# Fitting a nanobody to a Bradyrhizobium antitoxin domain

How do you cover a helical surface of isoleucines, alanines and glycines while also satisfying the charged side chains and exposed backbone around it? That is the problem at this site on the antitoxin Xre/MbcA/ParS-like toxin-binding domain-containing protein from Bradyrhizobium.

Target sequence: MTRNEYVRHSKEHALSLLKAGRAHEAVAWMMTNMRVSPSFRIPREIHAIGICAAAANDAAGVRAYIEGFV

Starting nanobody: QVQLQQSGGGLVQAGGSLRLSCAASGRTSSILLTGWFRQAPGKEREFVGGILSGGSSATYADSVRGRFTISRDDAKATVYLQMNSLKPEDTAVYYCATLTRGSGGYGSGTYDIWGQGTQVTVSS

A model of the two together, with the target as the first chain:
């Protein structure tokens, strides 16, 4: 699986969790999948914002968080 | 391309308030995240807080949580940093910076466009 395919599949799953109302799981999924790939060097504040958006039930914020991974 | 113009800042007494502005121009639809950073003399630059380009959620460094608030005005493509209950320790040059869709999104590991900086000085 290429890097681009890995990212796309991870985002698709996270977005499906979000659509099902499972925002915390969507963020956790992204955090886990982006962290296990050593080629991703993601600032801590990115994940912190995603967590905050999920805690606030900010669906637009969680979507924005997910969509920024490329 | 995105350009950032900062405004606000200045000298204020401890306990006072200031609002910094970060106005974006150019390809503003490419912005994913706007962050605020500060650097005091002799110190490394530190993250203050950040806001996504969508939704309303922001995060803050522990040292400013509860005192600083970040907001976004999409019509003006402007992000604000409202600083309340200012302390002498908050004295620094403040920078806004954006992470854009460019070649890497979040995976680039860095903010790619930076504002010019503005001095905030808090006197006791």
């Amino acid at each position: 699986m290429t890097r681009n395919e890995y990212v796309r599949h991870s985002k698709e799953h996270a977005l499906s969790l979000l659509k099902a109302g499972r925002a915390h799981e969507a963020v956790a999924w992204m955090m886990t999948n982006m962290r296990v790939s050593p080629s991703f060097r993601i600032p801590r504040e990115i994940h912190a914002i995603g967590i905050c958006a999920a805690a606030a039930n900010d669906a637009a914020g969680v979507r924005a968080y997910i969509e920024g991974f490329v | 391309q995105v350009q950032l113009q900062q405004s606000g800042g200045g000298l204020v007494q401890a306990g006072g308030s200031l609002r910094l502005s970060c106005a974006a121009s150019g390809r503003t639809s490419s912005i994913l995240l706007t962050g605020w950073f500060r650097q005091a003399p002799g110190k490394e630059r530190e993250f203050v807080g950040g806001i996504l380009s969508g939704g309303s959620s922001a995060t803050y460094a522990d040292s400013v949580r509860g005192r600083f608030t970040i907001s976004r005005d999409d019509a003006k493509a402007t992000v604000y940093l409202q600083m309340n209950s200012l302390k002498p320790e908050d004295t620094a040059v403040y920078y806004c910076a954006t992470l854009t869709r460019g070649s890497g999104g979040y995976g680039s590991g860095t903010y790619d466009i930076w504002g010019q900086g503005t001095q905030v000085t808090v006197s006791s």

Numbering is sequential along each chain rather than by an antibody scheme. All structures and binding effects here are a model's presumably sensible guesses, and none is measured. Each candidate is built on, and compared with, the best design so far, the incumbent.

## Glycines in CDR2 and CDR3

The first candidate changes glycine 104 to tyrosine in CDR3, where the glycine only grazes target Val70. Computationally, it binds comparably to the incumbent, so the starting design stays. The ring also just grazes Val70, apparently adding little useful surface.

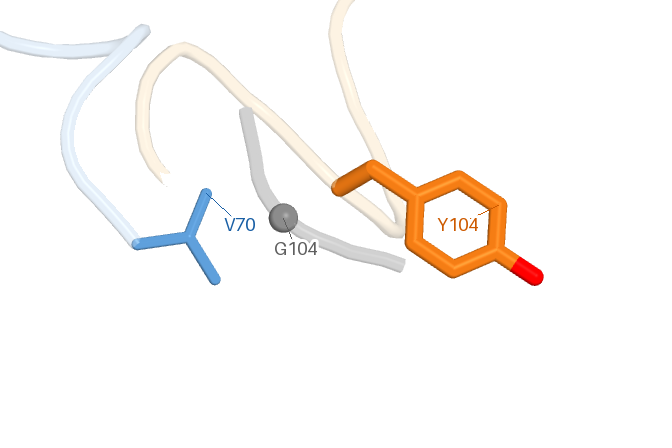
Glycine 104 to tyrosine beside target Val70, with the old residue gray, the new one orange and the target blue. Here and below, any dashes link polar atoms that lie close in one sampled model; some don't hold up in repeat predictions, and the text doesn't count them.

Next come glycine 54 to tryptophan in CDR2 and glycine 105 to leucine in CDR3. Gly54 brushes target Ala60, Gly61 and Ala64, and Gly105 brushes target Gly68 and Val70. The pair is likely very detrimental to binding. No reliable complex emerges; crowding is plausible, but either mutation could be responsible.

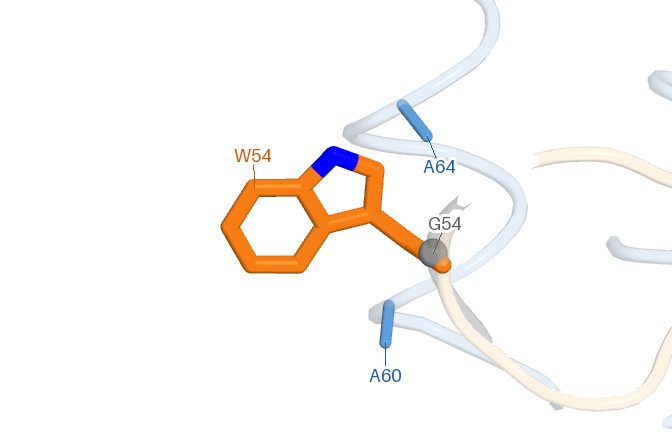
Glycine 54 to tryptophan near target Ala60 and Ala64.

Another candidate takes the same lightly engaged glycine 54 to tyrosine. For this binder, the mutation is predicted to be binding-neutral, and it is set aside. The tyrosine packs against target Ala60, Arg63 and Ala64 and hydrogen-bonds to Glu67, so added contacts need not mean a better design.

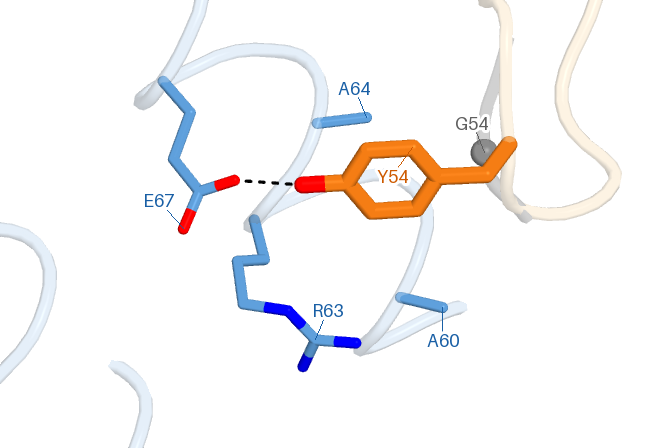
Glycine 54 to tyrosine with target Ala60, Arg63, Ala64 and Glu67.

## Around the target's Asp58 loop

Serine 56 to arginine in CDR2 comes with glycine 107 to alanine in CDR3. The serine's backbone hydrogen-bonds to target Asp58, while the glycine skims target Arg41. Computationally, this candidate binds better and becomes the incumbent.

Arg56 keeps the backbone bond, packs against target Asp58, forms a salt bridge with it and hydrogen-bonds to the backbone of target Ala56. Ala107 makes only glancing contacts, and binder Tyr111 loses its packing on target Glu45. Charge pairing is an appealing explanation, though neither mutation is tested alone.

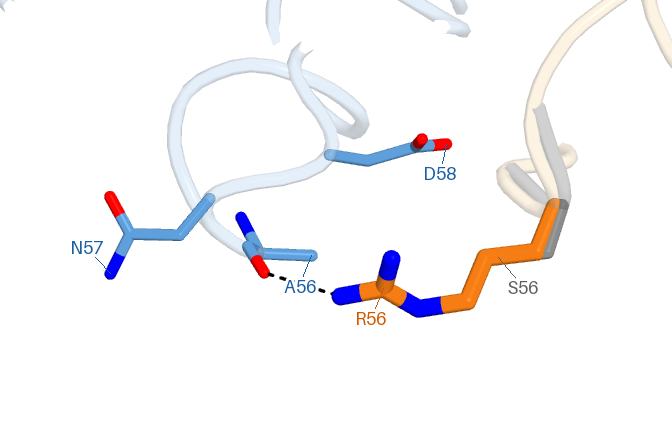
Serine 56 to arginine with target Ala56, Asn57 and Asp58.

Now take glycine 54 to serine plus serine 57 to asparagine. Gly54 has little contact, whereas Ser57 rests on target Ala53 and hydrogen-bonds to Asp58 through both backbone and side chain. Together they are likely very detrimental to binding. Asn57 keeps those contacts and Ser54 bonds to the backbone of target Ala60, but binder Arg56 loses its Ala56 bond and Asp58 packing. The pair may disturb the arginine's fit.

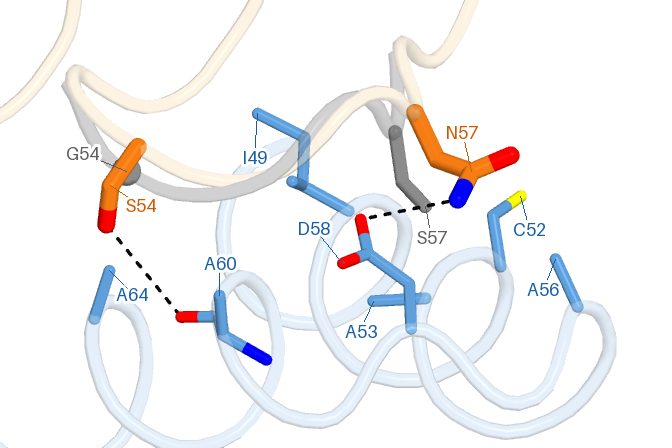
Serine 57 to asparagine and glycine 54 to serine, with target residues including Ala53, Ala56, Asp58 and Ala60.

Glycine 54 to tyrosine returns on the current background, where the glycine still brushes target Ala60, Gly61 and Ala64. For this binder, it is predicted to help binding and is carried forward.

The ring itself only brushes those residues. Elsewhere, binder Leu33 gains target Ile49, binder Leu52 trades target Ala64 for Gly61, and binder Gly109 pairs its backbone with that of target Arg41. Binder Tyr106 loses packing on target Ile42 and a bond to the Tyr65 backbone. The benefit may come from a reseating of the interface that depends on the background.

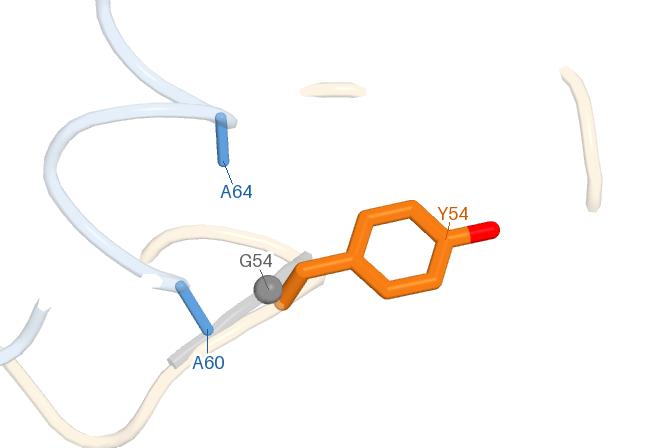
Glycine 54 to tyrosine near target Ala60 and Ala64.

## The nonpolar face and its rim

Glycine 55 to leucine is paired with tyrosine 106 to valine. Gly55 skims target Asp58, Ala60 and Gly61. Tyr106 lies against target Ile46, Tyr65, Gly68 and Phe69, and hydrogen-bonds to the backbones of Ala64 and Gly68. Computationally, this candidate binds far less favorably than the incumbent. It has no dependable pose. Valine can replace neither the ring nor its hydroxyl, although the leucine may also contribute.

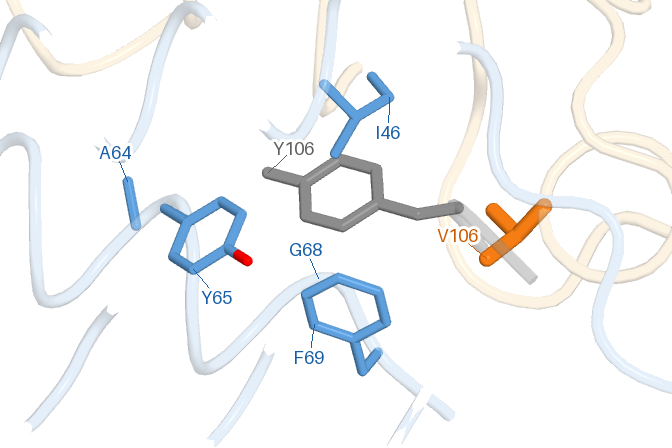
Tyrosine 106 to valine, overlaid on the earlier pose with target Ile46, Ala64, Tyr65, Gly68 and Phe69.

Serine 103 to aspartate alters a CDR3 residue with no persistent target contact. It is likely detrimental to binding. The aspartate finds no lasting partner either, so contacts do not explain the result.

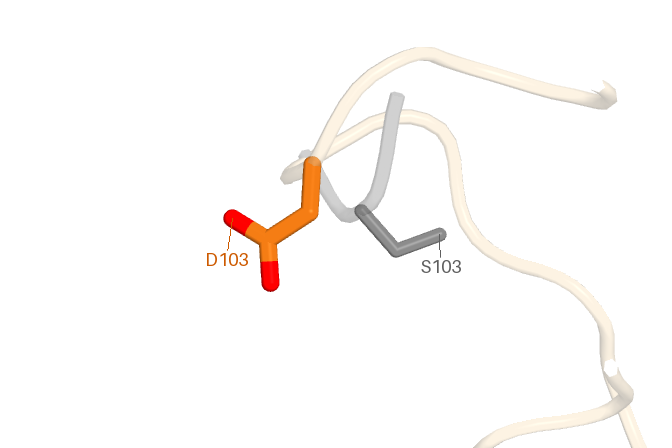
Serine 103 to aspartate, with no target residue close enough to draw.

Leucine 52 to lysine changes a CDR2 side chain resting on target Ile49, Gly61 and Tyr65. This is predicted to hinder binding severely. The binder can no longer be placed with confidence, probably because burying a charge on this nonpolar patch costs hydration without compensation.

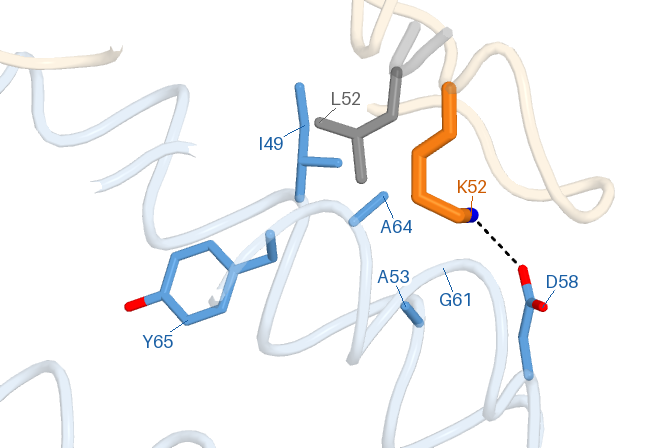
Leucine 52 to lysine among target residues including Ile49, Gly61, Ala64 and Tyr65.

Glycine 109 to glutamine changes the CDR3 residue that shares a backbone hydrogen bond with target Arg41. Computationally, it binds less favorably than the incumbent. Glutamine packs on Arg41 and bonds to its backbone, and binder Tyr106 regains its lost contacts, but the backbone-to-backbone bond disappears. Glycine may permit the loop shape that this pairing needs.

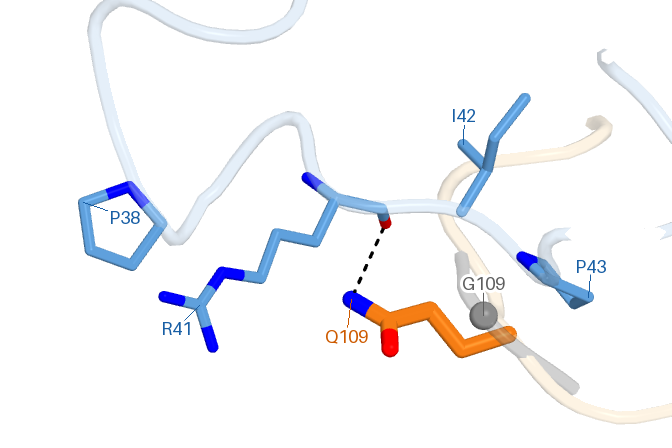
Glycine 109 to glutamine with target Pro38, Arg41, Ile42 and Pro43.

In CDR1, leucine 32 to alanine shortens a side chain lying over target Gly68. This is likely very detrimental to binding. Alanine holds no steady contact, binder Leu33 leaves target Ile46, and binder Gly109 loses its Arg41 bond, despite gains at binder Tyr106. A target glycine leaves the helix backbone exposed, and covering it seems to take leucine's reach.

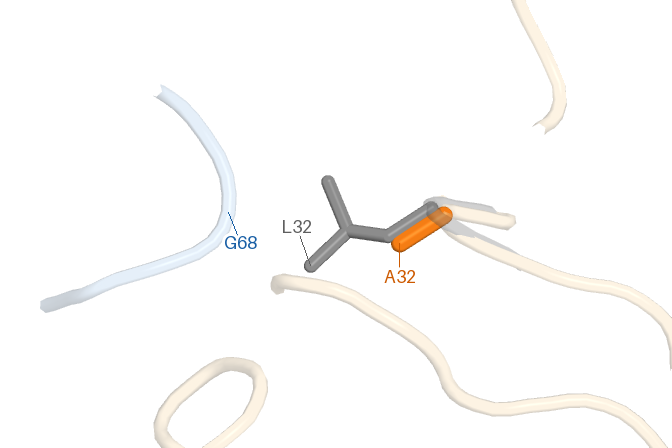
Leucine 32 to alanine opposite target Gly68.

## Along the target's Glu45 and Ile46 helix

Glycine 105 to threonine comes with tyrosine 111 to isoleucine. Gly105 grazes target Gly68 and Val70, while Tyr111 now both packs against and hydrogen-bonds to target Glu45. The pair is predicted to hinder binding severely. No convincing complex forms. Isoleucine cannot supply that hydrogen bond and threonine may strain the loop, but their effects cannot be separated.

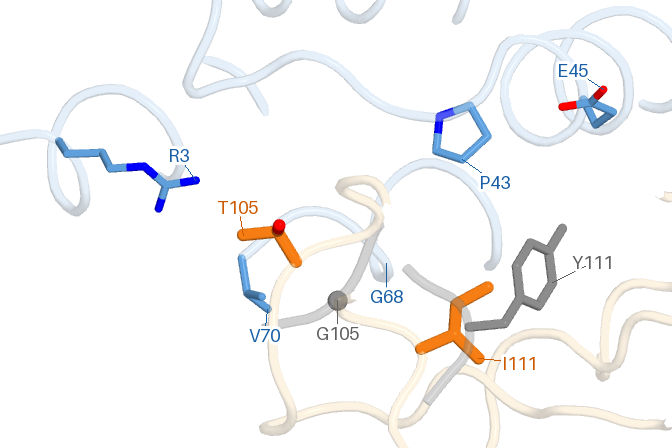
Glycine 105 to threonine and tyrosine 111 to isoleucine, with target residues including Glu45, Gly68 and Val70.

Tyrosine 111 to asparagine changes that partner of target Glu45 alone. Computationally, the candidate binds far less favorably than the incumbent. Its placement is uncertain. Asparagine can donate hydrogen bonds, but it probably lacks the necessary reach and packing surface.

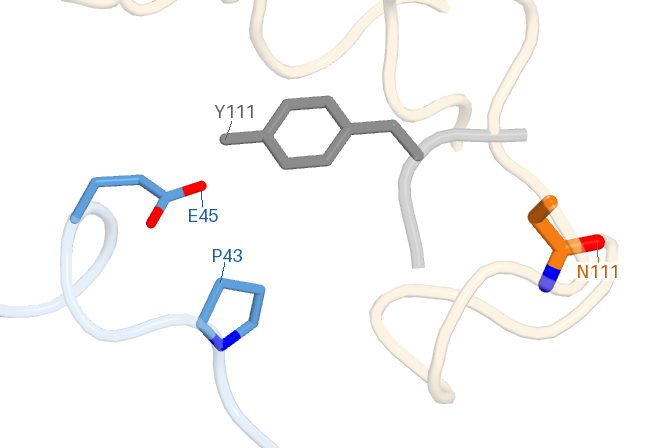
Tyrosine 111 to asparagine, overlaid on the earlier pose with target Pro43 and Glu45.

In CDR2, glycine 50 to leucine accompanies leucine 52 to tryptophan. Gly50 just reaches target Ile49, and Leu52 sits on target Ile49, Gly61 and Tyr65. The combination is likely very detrimental to binding.

Leu50 packs on target Glu45, Ile46 and Ile49, while Trp52 adds target Ala64 and a bond to the Gly61 backbone. However, binder Leu33, Thr59 and Gly109 lose contacts with target Ile49, Ala48 and Arg41, respectively. The extra bulk may wedge the surfaces apart.

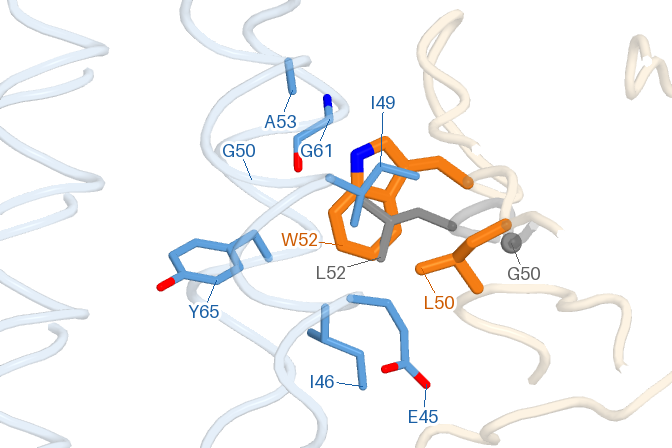
Leucine 52 to tryptophan and glycine 50 to leucine, with target residues including Glu45, Ile46, Ile49 and Tyr65.

Tyrosine 106 to arginine replaces the ring set among target Ile46, Tyr65, Gly68 and Phe69. It is predicted to hinder binding severely. No trustworthy pose remains, suggesting that this largely nonpolar spot suits an aromatic ring better than a flexible, charged chain.

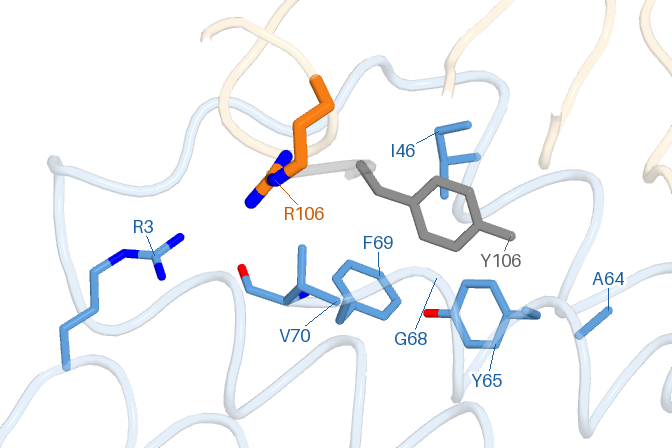
Tyrosine 106 to arginine, overlaid on the earlier pose with target residues including Ile46, Tyr65, Gly68 and Phe69.

Leucine 99 to isoleucine alters a CDR3 residue that scarcely reaches target Ile46. Computationally, it binds more favorably than the incumbent and replaces it. Ile99 packs against Ile46, presumably because branching nearer the backbone puts the same nonpolar volume where the target can meet it.

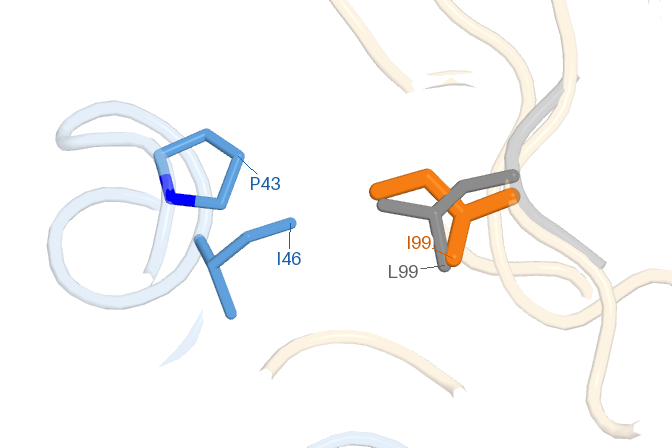
Leucine 99 to isoleucine with target Pro43 and Ile46.

Tyrosine 111 to serine revisits the ring that packs on and bonds to target Glu45. It is likely very detrimental to binding. The complex is again poorly defined, suggesting that a hydroxyl is insufficient without the ring to position it.

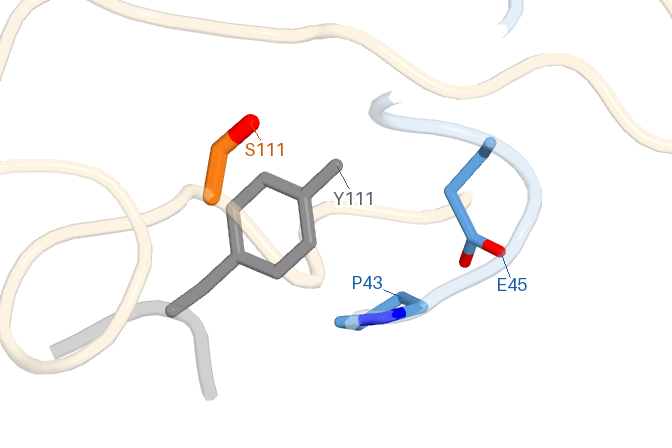
Tyrosine 111 to serine near target Pro43 and Glu45.

## The whole interface

The best design carries glycine 54 to tyrosine, serine 56 to arginine, leucine 99 to isoleucine and glycine 107 to alanine. It is predicted to bind far better than the start, with a confidently modelled interface.

Final sequence: QVQLQQSGGGLVQAGGSLRLSCAASGRTSSILLTGWFRQAPGKEREFVGGILSYGRSATYADSVRGRFTISRDDAKATVYLQMNSLKPEDTAVYYCATITRGSGGYASGTYDIWGQGTQVTVSS

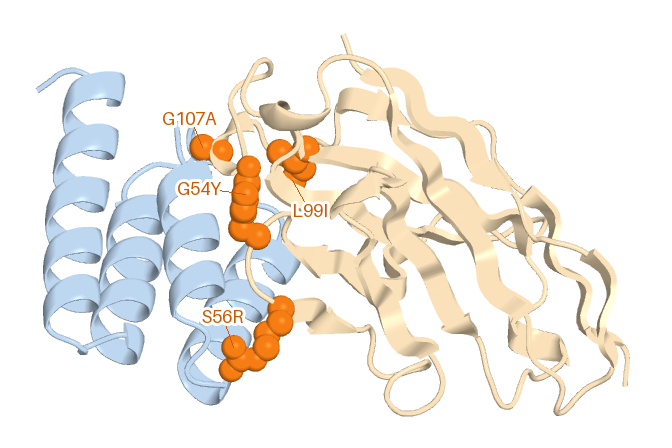
The final complex, with the target pale blue, the binder pale orange and side chains that differ from the start as orange spheres.

The predictions favor well-fitted aliphatic side chains on the nonpolar face: binder Leu32 over target Gly68, Leu33 and Ile99 against target Ile46, and Leu52 against target Ile49 and Tyr65. They favor tyrosines at binder positions 106 and 111, which combine packing with hydrogen bonds to the target's Ala64 backbone and Glu45, respectively.

At the rim, the favored design meets target Asp58 with Arg56 and Ser57, and pairs the backbones of small Ala107 and Gly109 with target Arg41. Binder Tyr54 shows a benefit only once Arg56 and Ala107 are present.

The predictions argue against positive charge at binder positions 52 and 106, aspartate at 103, glutamine at 109, shorter side chains at 32 and 111, and enlarging 50 and 52 together.